# Mutating a minibinder against an allene oxide cyclase barrel-like protein

The target is an allene oxide cyclase barrel-like domain-containing protein from Actinomycetes.

Target sequence: MRPRRARPVLSAVVLAAASGTAACGTNSAAAVASDPAPGCNVMDHLEEKIVAFSLNELGGPYPSLHDSATYQTRLYDSSGKQIATVYGKANIADRLPNGDLLEYSEETIELPAGTIESQGIYNVTQGQAHKWQFMPAIGTKGAYKGKMGKRSFKILKDGELLDAKIEVCPVK

Starting binder: MIKFDNFPDETQERLREIMGENFVKTFVKMDKKSREMIKEYIKNEFSKEEAELIIKFLEEQRREYLEA

All structures and binding changes here are computational predictions, not experimental observations.

## Step 1: p.Gly20Lys/p.Asp31Gln/p.Met37Phe/p.Glu40Val

In the starting binder, Gly20 grazes target Phe134, and Asp31 hydrogen-bonds to target Gln119 near the like-charged Glu117. Met37 rests on target Ile138 and Gly146, and Glu40 on Val171.

Binding-wise, this variant is predicted to be severely impaired. It has no reliable placement on the target, so no single mutation can be blamed. The starting design remains the incumbent, the best so far.

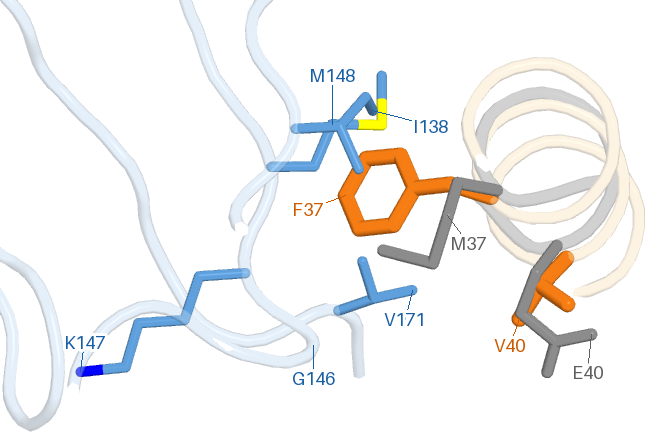
Binder p.Met37Phe/p.Glu40Val, laid onto the earlier pose near target Ile138, Gly146 and Val171, with old side chains gray, new ones orange and target residues blue. In every panel, a dashed line is a polar contact in that particular model; the description keeps to bonds found in a majority of the models.

## Step 2: p.Thr26Ser

Binder Thr26, in helix 2, touches target Gly120 and Pro136 and hydrogen-bonds to the Ile121 backbone.

Regarding the target, p.Thr26Ser is predicted to be a far worse binder than the incumbent, and is dropped. Its position is uncertain. Serine keeps the hydroxyl but lacks threonine's methyl, whose packing may matter in this background.

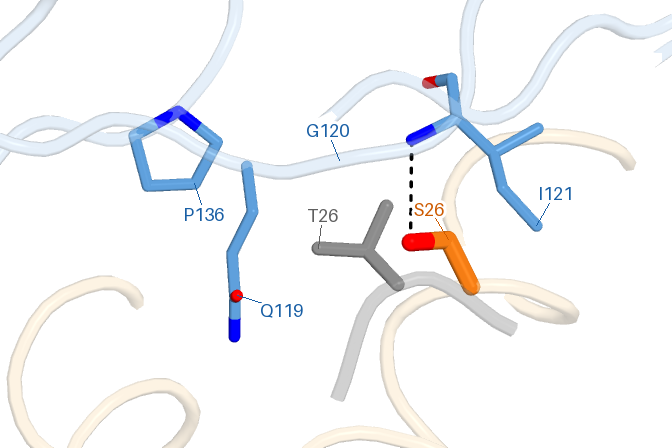
Binder p.Thr26Ser beside target Gly120, Ile121 and Pro136.

## Step 3: p.Met19Leu/p.Lys33Thr/p.Ser34Met

Binder Met19, in helix 1, lies against target Pro136. In helix 3, Lys33 touches target Thr140, and Ser34 hydrogen-bonds to Gln119.

Evaluated for predicted binding, the combination is strongly favorable and becomes the incumbent. Leu19 keeps the Pro136 contact, Thr33 only brushes Ile138, and Met34 spreads over target Ser118, Gln119 and Ile138. Binder Asp31 also loses its close approach to target Glu117. Trading a small polar group for a long nonpolar one at 34 plausibly buries more strand surface, though no mutation is isolated.

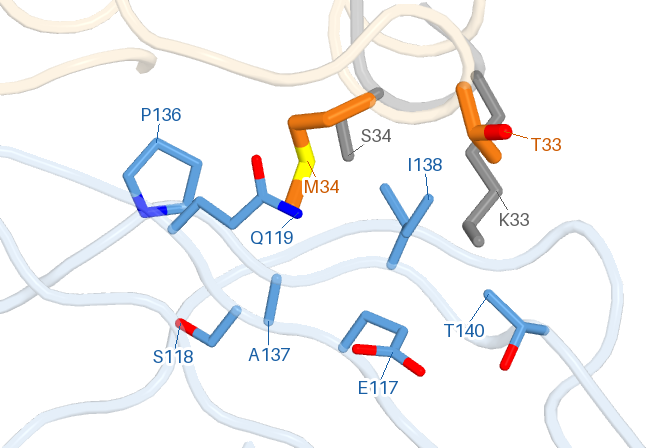
Binder p.Ser34Met/p.Lys33Thr with target Ser118, Gln119, Ile138 and Thr140.

## Step 4: p.Glu17Gln/p.Ile18Leu/p.Leu19Ile/p.Tyr41Arg

Binder Glu17 makes a backbone hydrogen bond with target Lys150. Ile18 skims target Phe134, Pro136 and Met148, Leu19 meets Pro136, and Tyr41 covers Met148 and Val171.

Under these mutations, the interface is expected to become much weaker, so the incumbent stays. No dependable pose emerges. Arginine at 41 would put a charge against nonpolar side chains, but the helix 1 changes could also be responsible.

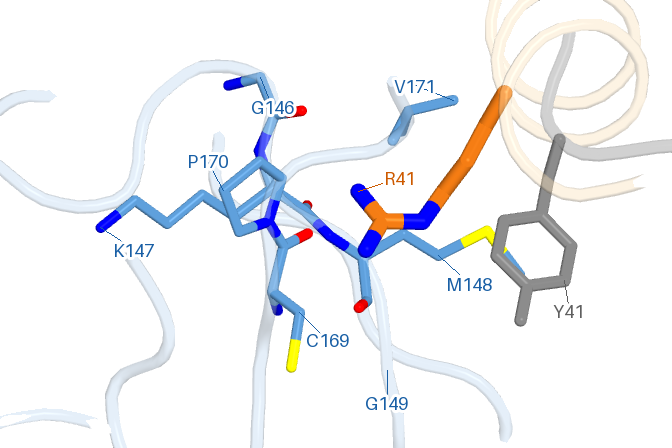
Binder p.Tyr41Arg, laid onto the earlier pose near target Met148 and Val171.

## Step 5: p.Leu19Phe/p.Gly20Met/p.Thr33Ala

Binder Leu19 sits on target Pro136, while Gly20 and Thr33 lightly touch target Phe134 and Ile138, respectively.

Predicted binding after these mutations is much weaker, and they are discarded. The binder finds no clear placement. Added bulk may crowd this spot, or the loop may need glycine's flexibility, since both variants replacing Gly20 fare badly.

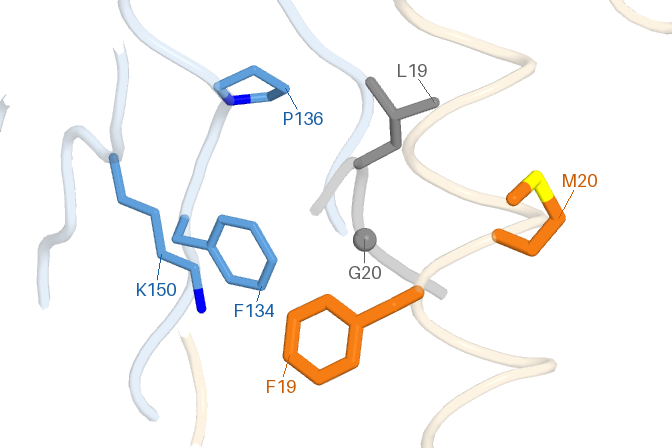
Binder p.Leu19Phe/p.Gly20Met, laid onto the earlier pose near target Phe134, Pro136 and Lys150.

## Step 6: p.Asp31Ser/p.Met37Ala/p.Asn44Ala

Binder Asp31 hydrogen-bonds to target Gln119, Met37 contacts target Ile138 and Gly146, and Asn44 leans on Lys172.

Binding-wise, the variant is essentially unchanged in the prediction, and the incumbent stands. Ser31 preserves the hydrogen bonding, Ala37 retains only Ile138, and Ala44 grazes Val171. Binder Lys25 and Thr26 lose contact with target Ile121 and Pro136, respectively. Apparently a small hydrogen-bonding residue suffices at 31, and the larger side chains at 37 and 44 add little.

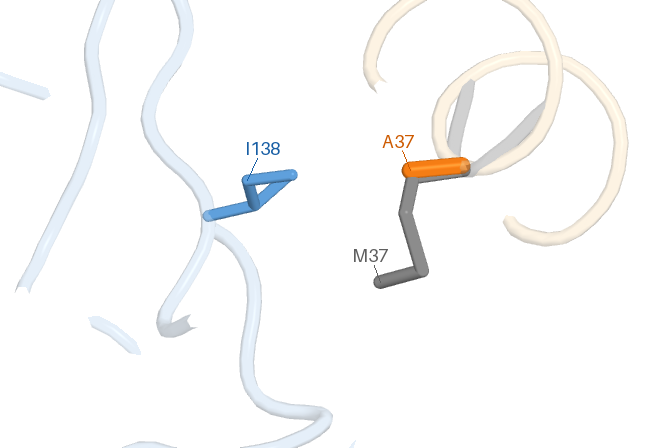
Binder p.Met37Ala beside target Ile138, with the old binder laid onto the new pose.

## Step 7: p.Glu17Met/p.Lys25Arg/p.Met30Lys/p.Ile38Leu

Binder Glu17 has its backbone hydrogen bond with target Lys150, and Lys25 forms a salt bridge with target Asp94 while touching Ile121. Met30 lies over target Gln119 and Pro136, and Ile38 over Met148.

Against this target, the variant is modelled as a far worse binder than the incumbent and is set aside. Its pose is unresolved. Burying a lysine charge where Met30 sits is one possible cause.

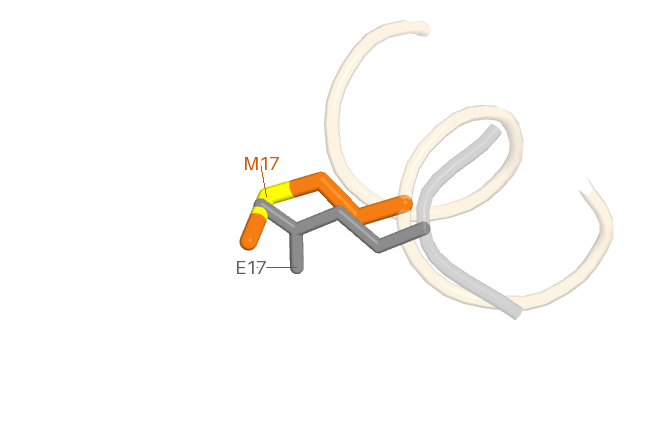
Binder p.Glu17Met, laid onto the earlier pose, with no target residue close enough to draw.

## Step 8: p.Thr26Ser

This mutation returns, now alongside binder Leu19, Thr33 and Met34. Thr26 still touches target Gly120 and Pro136 and hydrogen-bonds to the Ile121 backbone.

The call on predicted binding is favorable, and p.Thr26Ser joins the incumbent. Ser26 keeps Gly120 and the hydrogen bond but releases Pro136. Binder Lys25 loses target Ile121, and Asp31 again approaches target Glu117. These contacts do not explain the gain. The contrast with step 2 suggests that background matters: perhaps the methyl becomes dispensable once Met34 supplies packing.

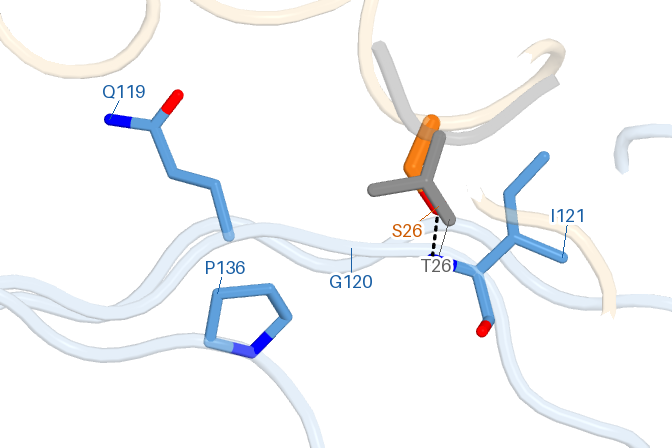
Binder p.Thr26Ser with target Gln119, Gly120, Ile121 and Pro136.

## Step 9: p.Lys25Leu/p.Ser26Asn/p.Met34Tyr/p.Met37Asn

Binder Lys25 pairs with target Asp94, and Ser26 nestles against target Gly120 and the Ile121 backbone. Met34 spans target Ser118, Gln119 and Ile138, and Met37 reaches Ile138 and Gly146.

With these mutations, the modelled interface becomes far weaker, and none is kept. No trustworthy pose results. Leucine cannot form the salt bridge, and asparagine may be too large at 26, but the effects cannot be separated.

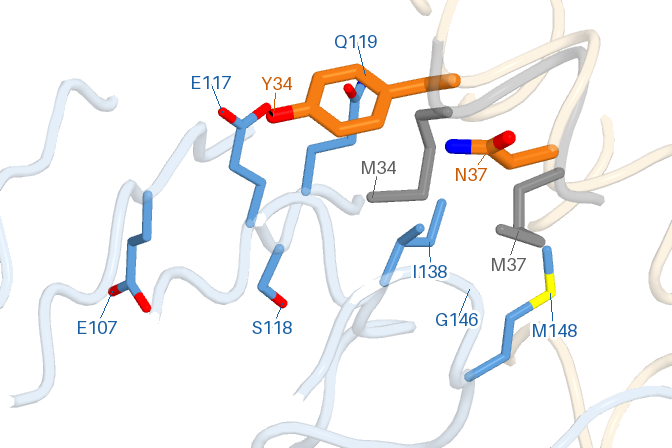
Binder p.Met34Tyr/p.Met37Asn near target Ser118, Gln119, Ile138 and Gly146.

## Step 10: p.Arg16Leu/p.Asn22Ile/p.Glu40Gly

Binder Arg16 brushes target Phe134, the loop residue Asn22 contacts target Leu102 and Ile121, and Glu40 forms a salt bridge with Lys172.

Computed binding after these changes is much weaker, leaving the incumbent in place. The binder's placement is unclear. Glycine removes a charge pair and may loosen helix 3, while branched isoleucine may strain the loop.

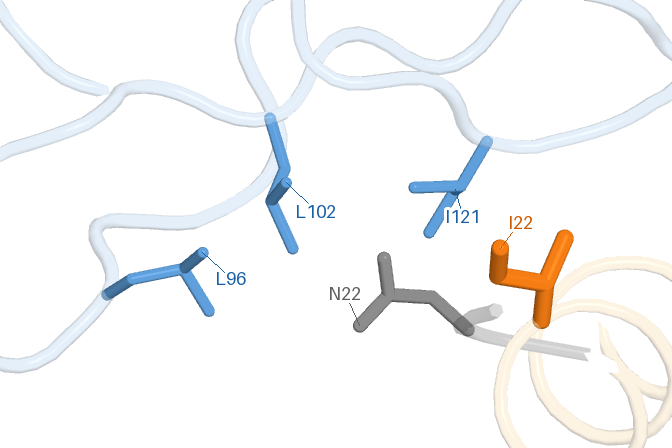
Binder p.Asn22Ile, laid onto the earlier pose near target Leu96, Leu102 and Ile121.

## Step 11: p.Glu17Phe/p.Lys25Arg/p.Lys29Ala/p.Tyr41Phe

Binder Glu17 and Lys29 make backbone hydrogen bonds with target Lys150 and Tyr104, respectively, and Lys29 also lies along Tyr104 and Ile121. Lys25 pairs with target Asp94, and Tyr41 covers Met148 and Val171.

Binding-wise, the variant is predicted to be impaired, and it is not adopted. Both backbone bonds survive, and Arg25 keeps the salt bridge while adding target Leu102. However, Ala29 loses Ile121 and Phe41 loses Val171. Reduced packing could account for the decline.

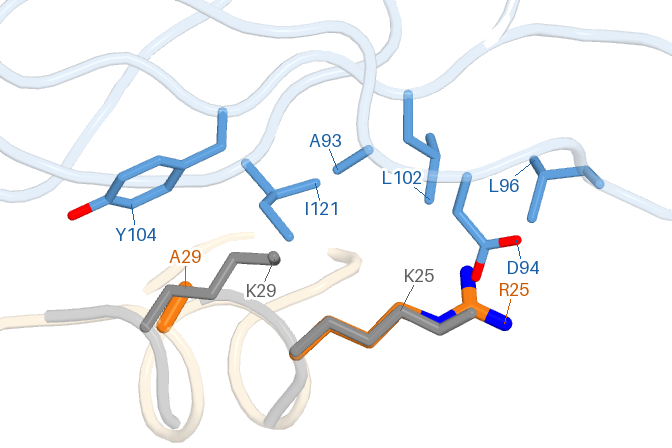
Binder p.Lys25Arg/p.Lys29Ala with target Asp94, Leu102, Tyr104 and Ile121.

## Step 12: p.Asn22Gln

Binder Asn22 sits between helices 1 and 2, against target Leu102 and Ile121.

Regarding the target, p.Asn22Gln is computed to be a far worse binder than the incumbent, which stays. Without a credible pose, contacts offer no explanation. The extra methylene might push the polar amide onto a nonpolar patch or disturb the loop.

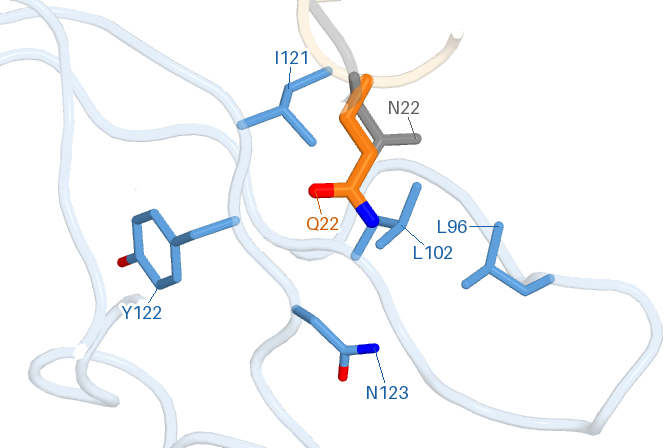
Binder p.Asn22Gln near target Leu96, Leu102 and Ile121.

## Step 13: p.Met34Phe/p.Met37Ala/p.Asn44Ala

Binder Met34 covers target Ser118, Gln119 and Ile138, Met37 meets Ile138 and Gly146, and Asn44 touches Lys172.

Assessed for predicted binding, this set is about neutral and is not carried forward. Phe34 additionally reaches target Glu117 and Pro136, while both alanines make reduced contact. Binder Met30 loses Pro136, Ile38 moves from Met148 to Pro136, and Lys29 gains target Ala93. Asp31 swaps one acidic target neighbor, Glu117, for another, Glu106. The ring seems to redistribute packing without net benefit.

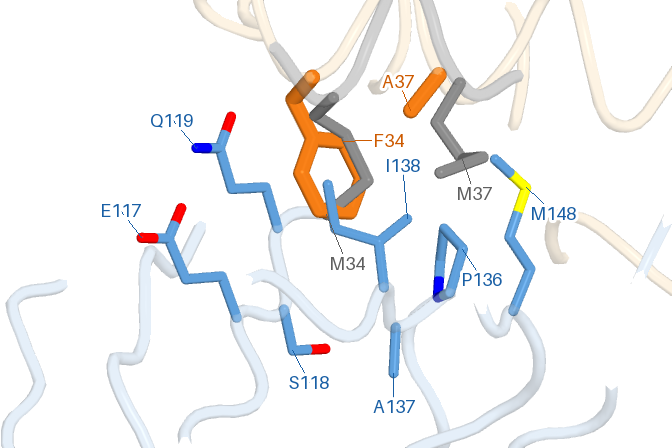
Binder p.Met34Phe/p.Met37Ala with target Glu117, Gln119, Pro136 and Ile138.

## Step 14: p.Ile18Trp/p.Ser26Tyr/p.Ile38Tyr/p.Tyr41Val

Binder Ile18 skims target Phe134 and Lys150, and Ser26 fits against Gly120 and the Ile121 backbone. Ile38 and Tyr41 share target Met148, with Tyr41 also reaching Val171.

Under this combination, the interface is predicted to become much weaker, so the incumbent holds. No convincing pose appears. Tyrosine at 26 is a likely offender, since a residue so close to the target's backbone probably has little room.

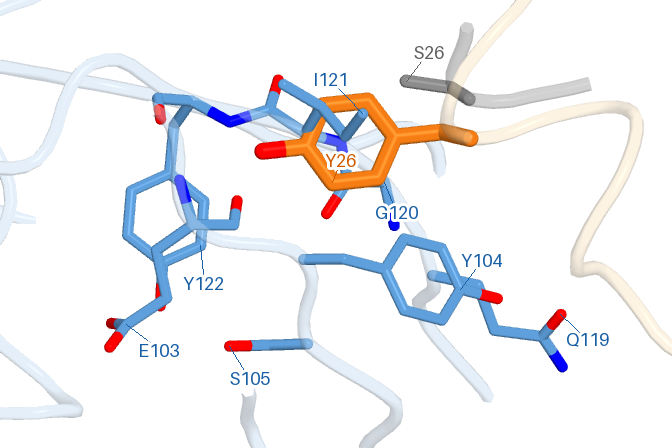
Binder p.Ser26Tyr, laid onto the earlier pose near target Tyr104, Gly120 and Ile121.

## Step 15: p.Asp5Glu/p.Asn22Tyr/p.Lys29Arg/p.Asn44Ala

Binder Asp5 has no lasting target contact. Asn22 touches target Leu102 and Ile121, Lys29 contacts Ile121 and Tyr104, with a backbone hydrogen bond to the latter, and Asn44 meets Lys172.

Predicted binding after these mutations is stronger, and the variant becomes the incumbent. Tyr22 extends to target Leu96 while keeping Leu102 and Ile121. Arg29 holds Tyr104 but releases Ile121, which binder Lys25 and Ser26 now lie against. Ala44 keeps Lys172, and Glu5 stays clear. A flat ring may cover the nonpolar patch in a way glutamine or isoleucine cannot, though Tyr22 is not tested alone.

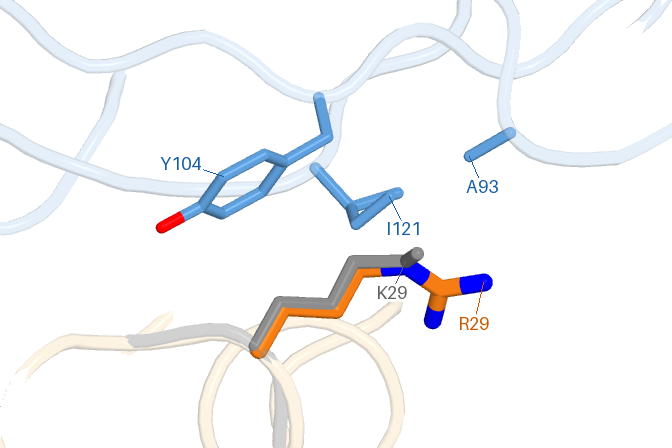
Binder p.Lys29Arg beside target Ala93, Tyr104 and Ile121.

## Step 16: p.Ile38Val

Binder Ile38, in helix 3, rests on target Met148.

Binding-wise, p.Ile38Val is predicted to be about unchanged, and the incumbent is retained. Val38 still reaches Met148, and binder Met37 now touches it too, perhaps compensating for the lost carbon.

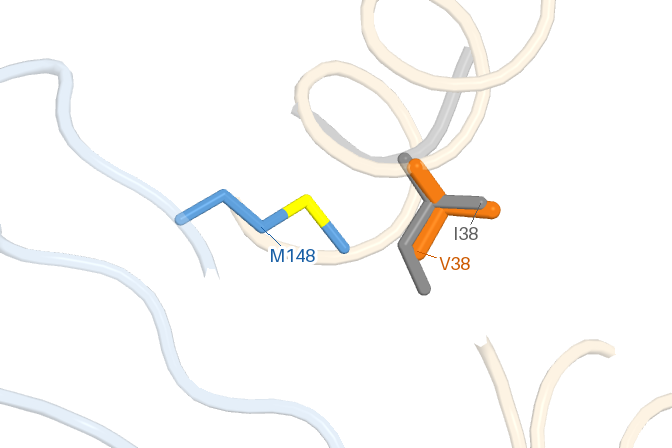
Binder p.Ile38Val beside target Met148.

## The resulting design

The best design combines steps 3, 8 and 15. It is predicted to bind far better than the start, with a confidently modelled interface.

Final binder: MIKFENFPDETQERLREILGEYFVKSFVRMDKTMREMIKEYIKAEFSKEEAELIIKFLEEQRREYLEA

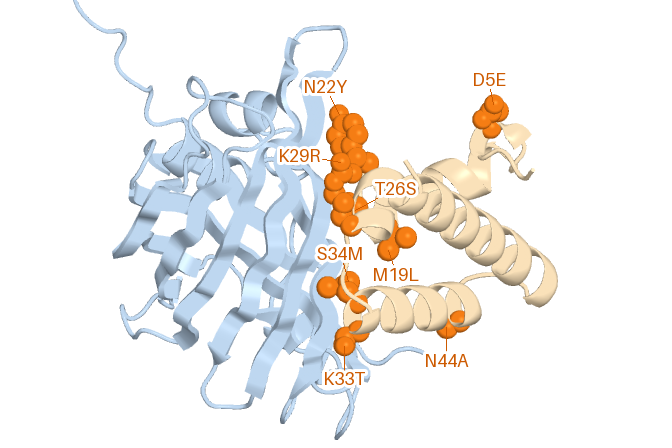
The final complex, with the target pale blue, the binder pale orange and side chains differing from the start as orange spheres.

## What this target wants

The predictions favor nonpolar cover over the target's strands. Methionine at binder position 34 covers target Ser118, Gln119 and Ile138, and tyrosine at 22 covers Leu96, Leu102 and Ile121, although both arrive with other mutations. Binder Leu19 and Met30 meet target Pro136, while Tyr41 and isoleucine or valine at 38 cover Met148.

Polar contacts accompany this packing. The favored designs have a positive residue at binder position 25 for target Asp94, a small hydroxyl at 26 for the Ile121 backbone, lysine or arginine at 29 along Tyr104, and a hydrogen-bonding residue at 31 for Gln119. Binder positions 37 and 44 tolerate alanine.

The clearest thing to avoid is glutamine at binder position 22. Larger residues at 26, replacement of Gly20, and positive charge at 30 or 41 also look unfavorable, but only within combined mutations. Even serine versus threonine at 26 depends on the rest of the binder, so predictions should be rechecked whenever the background changes.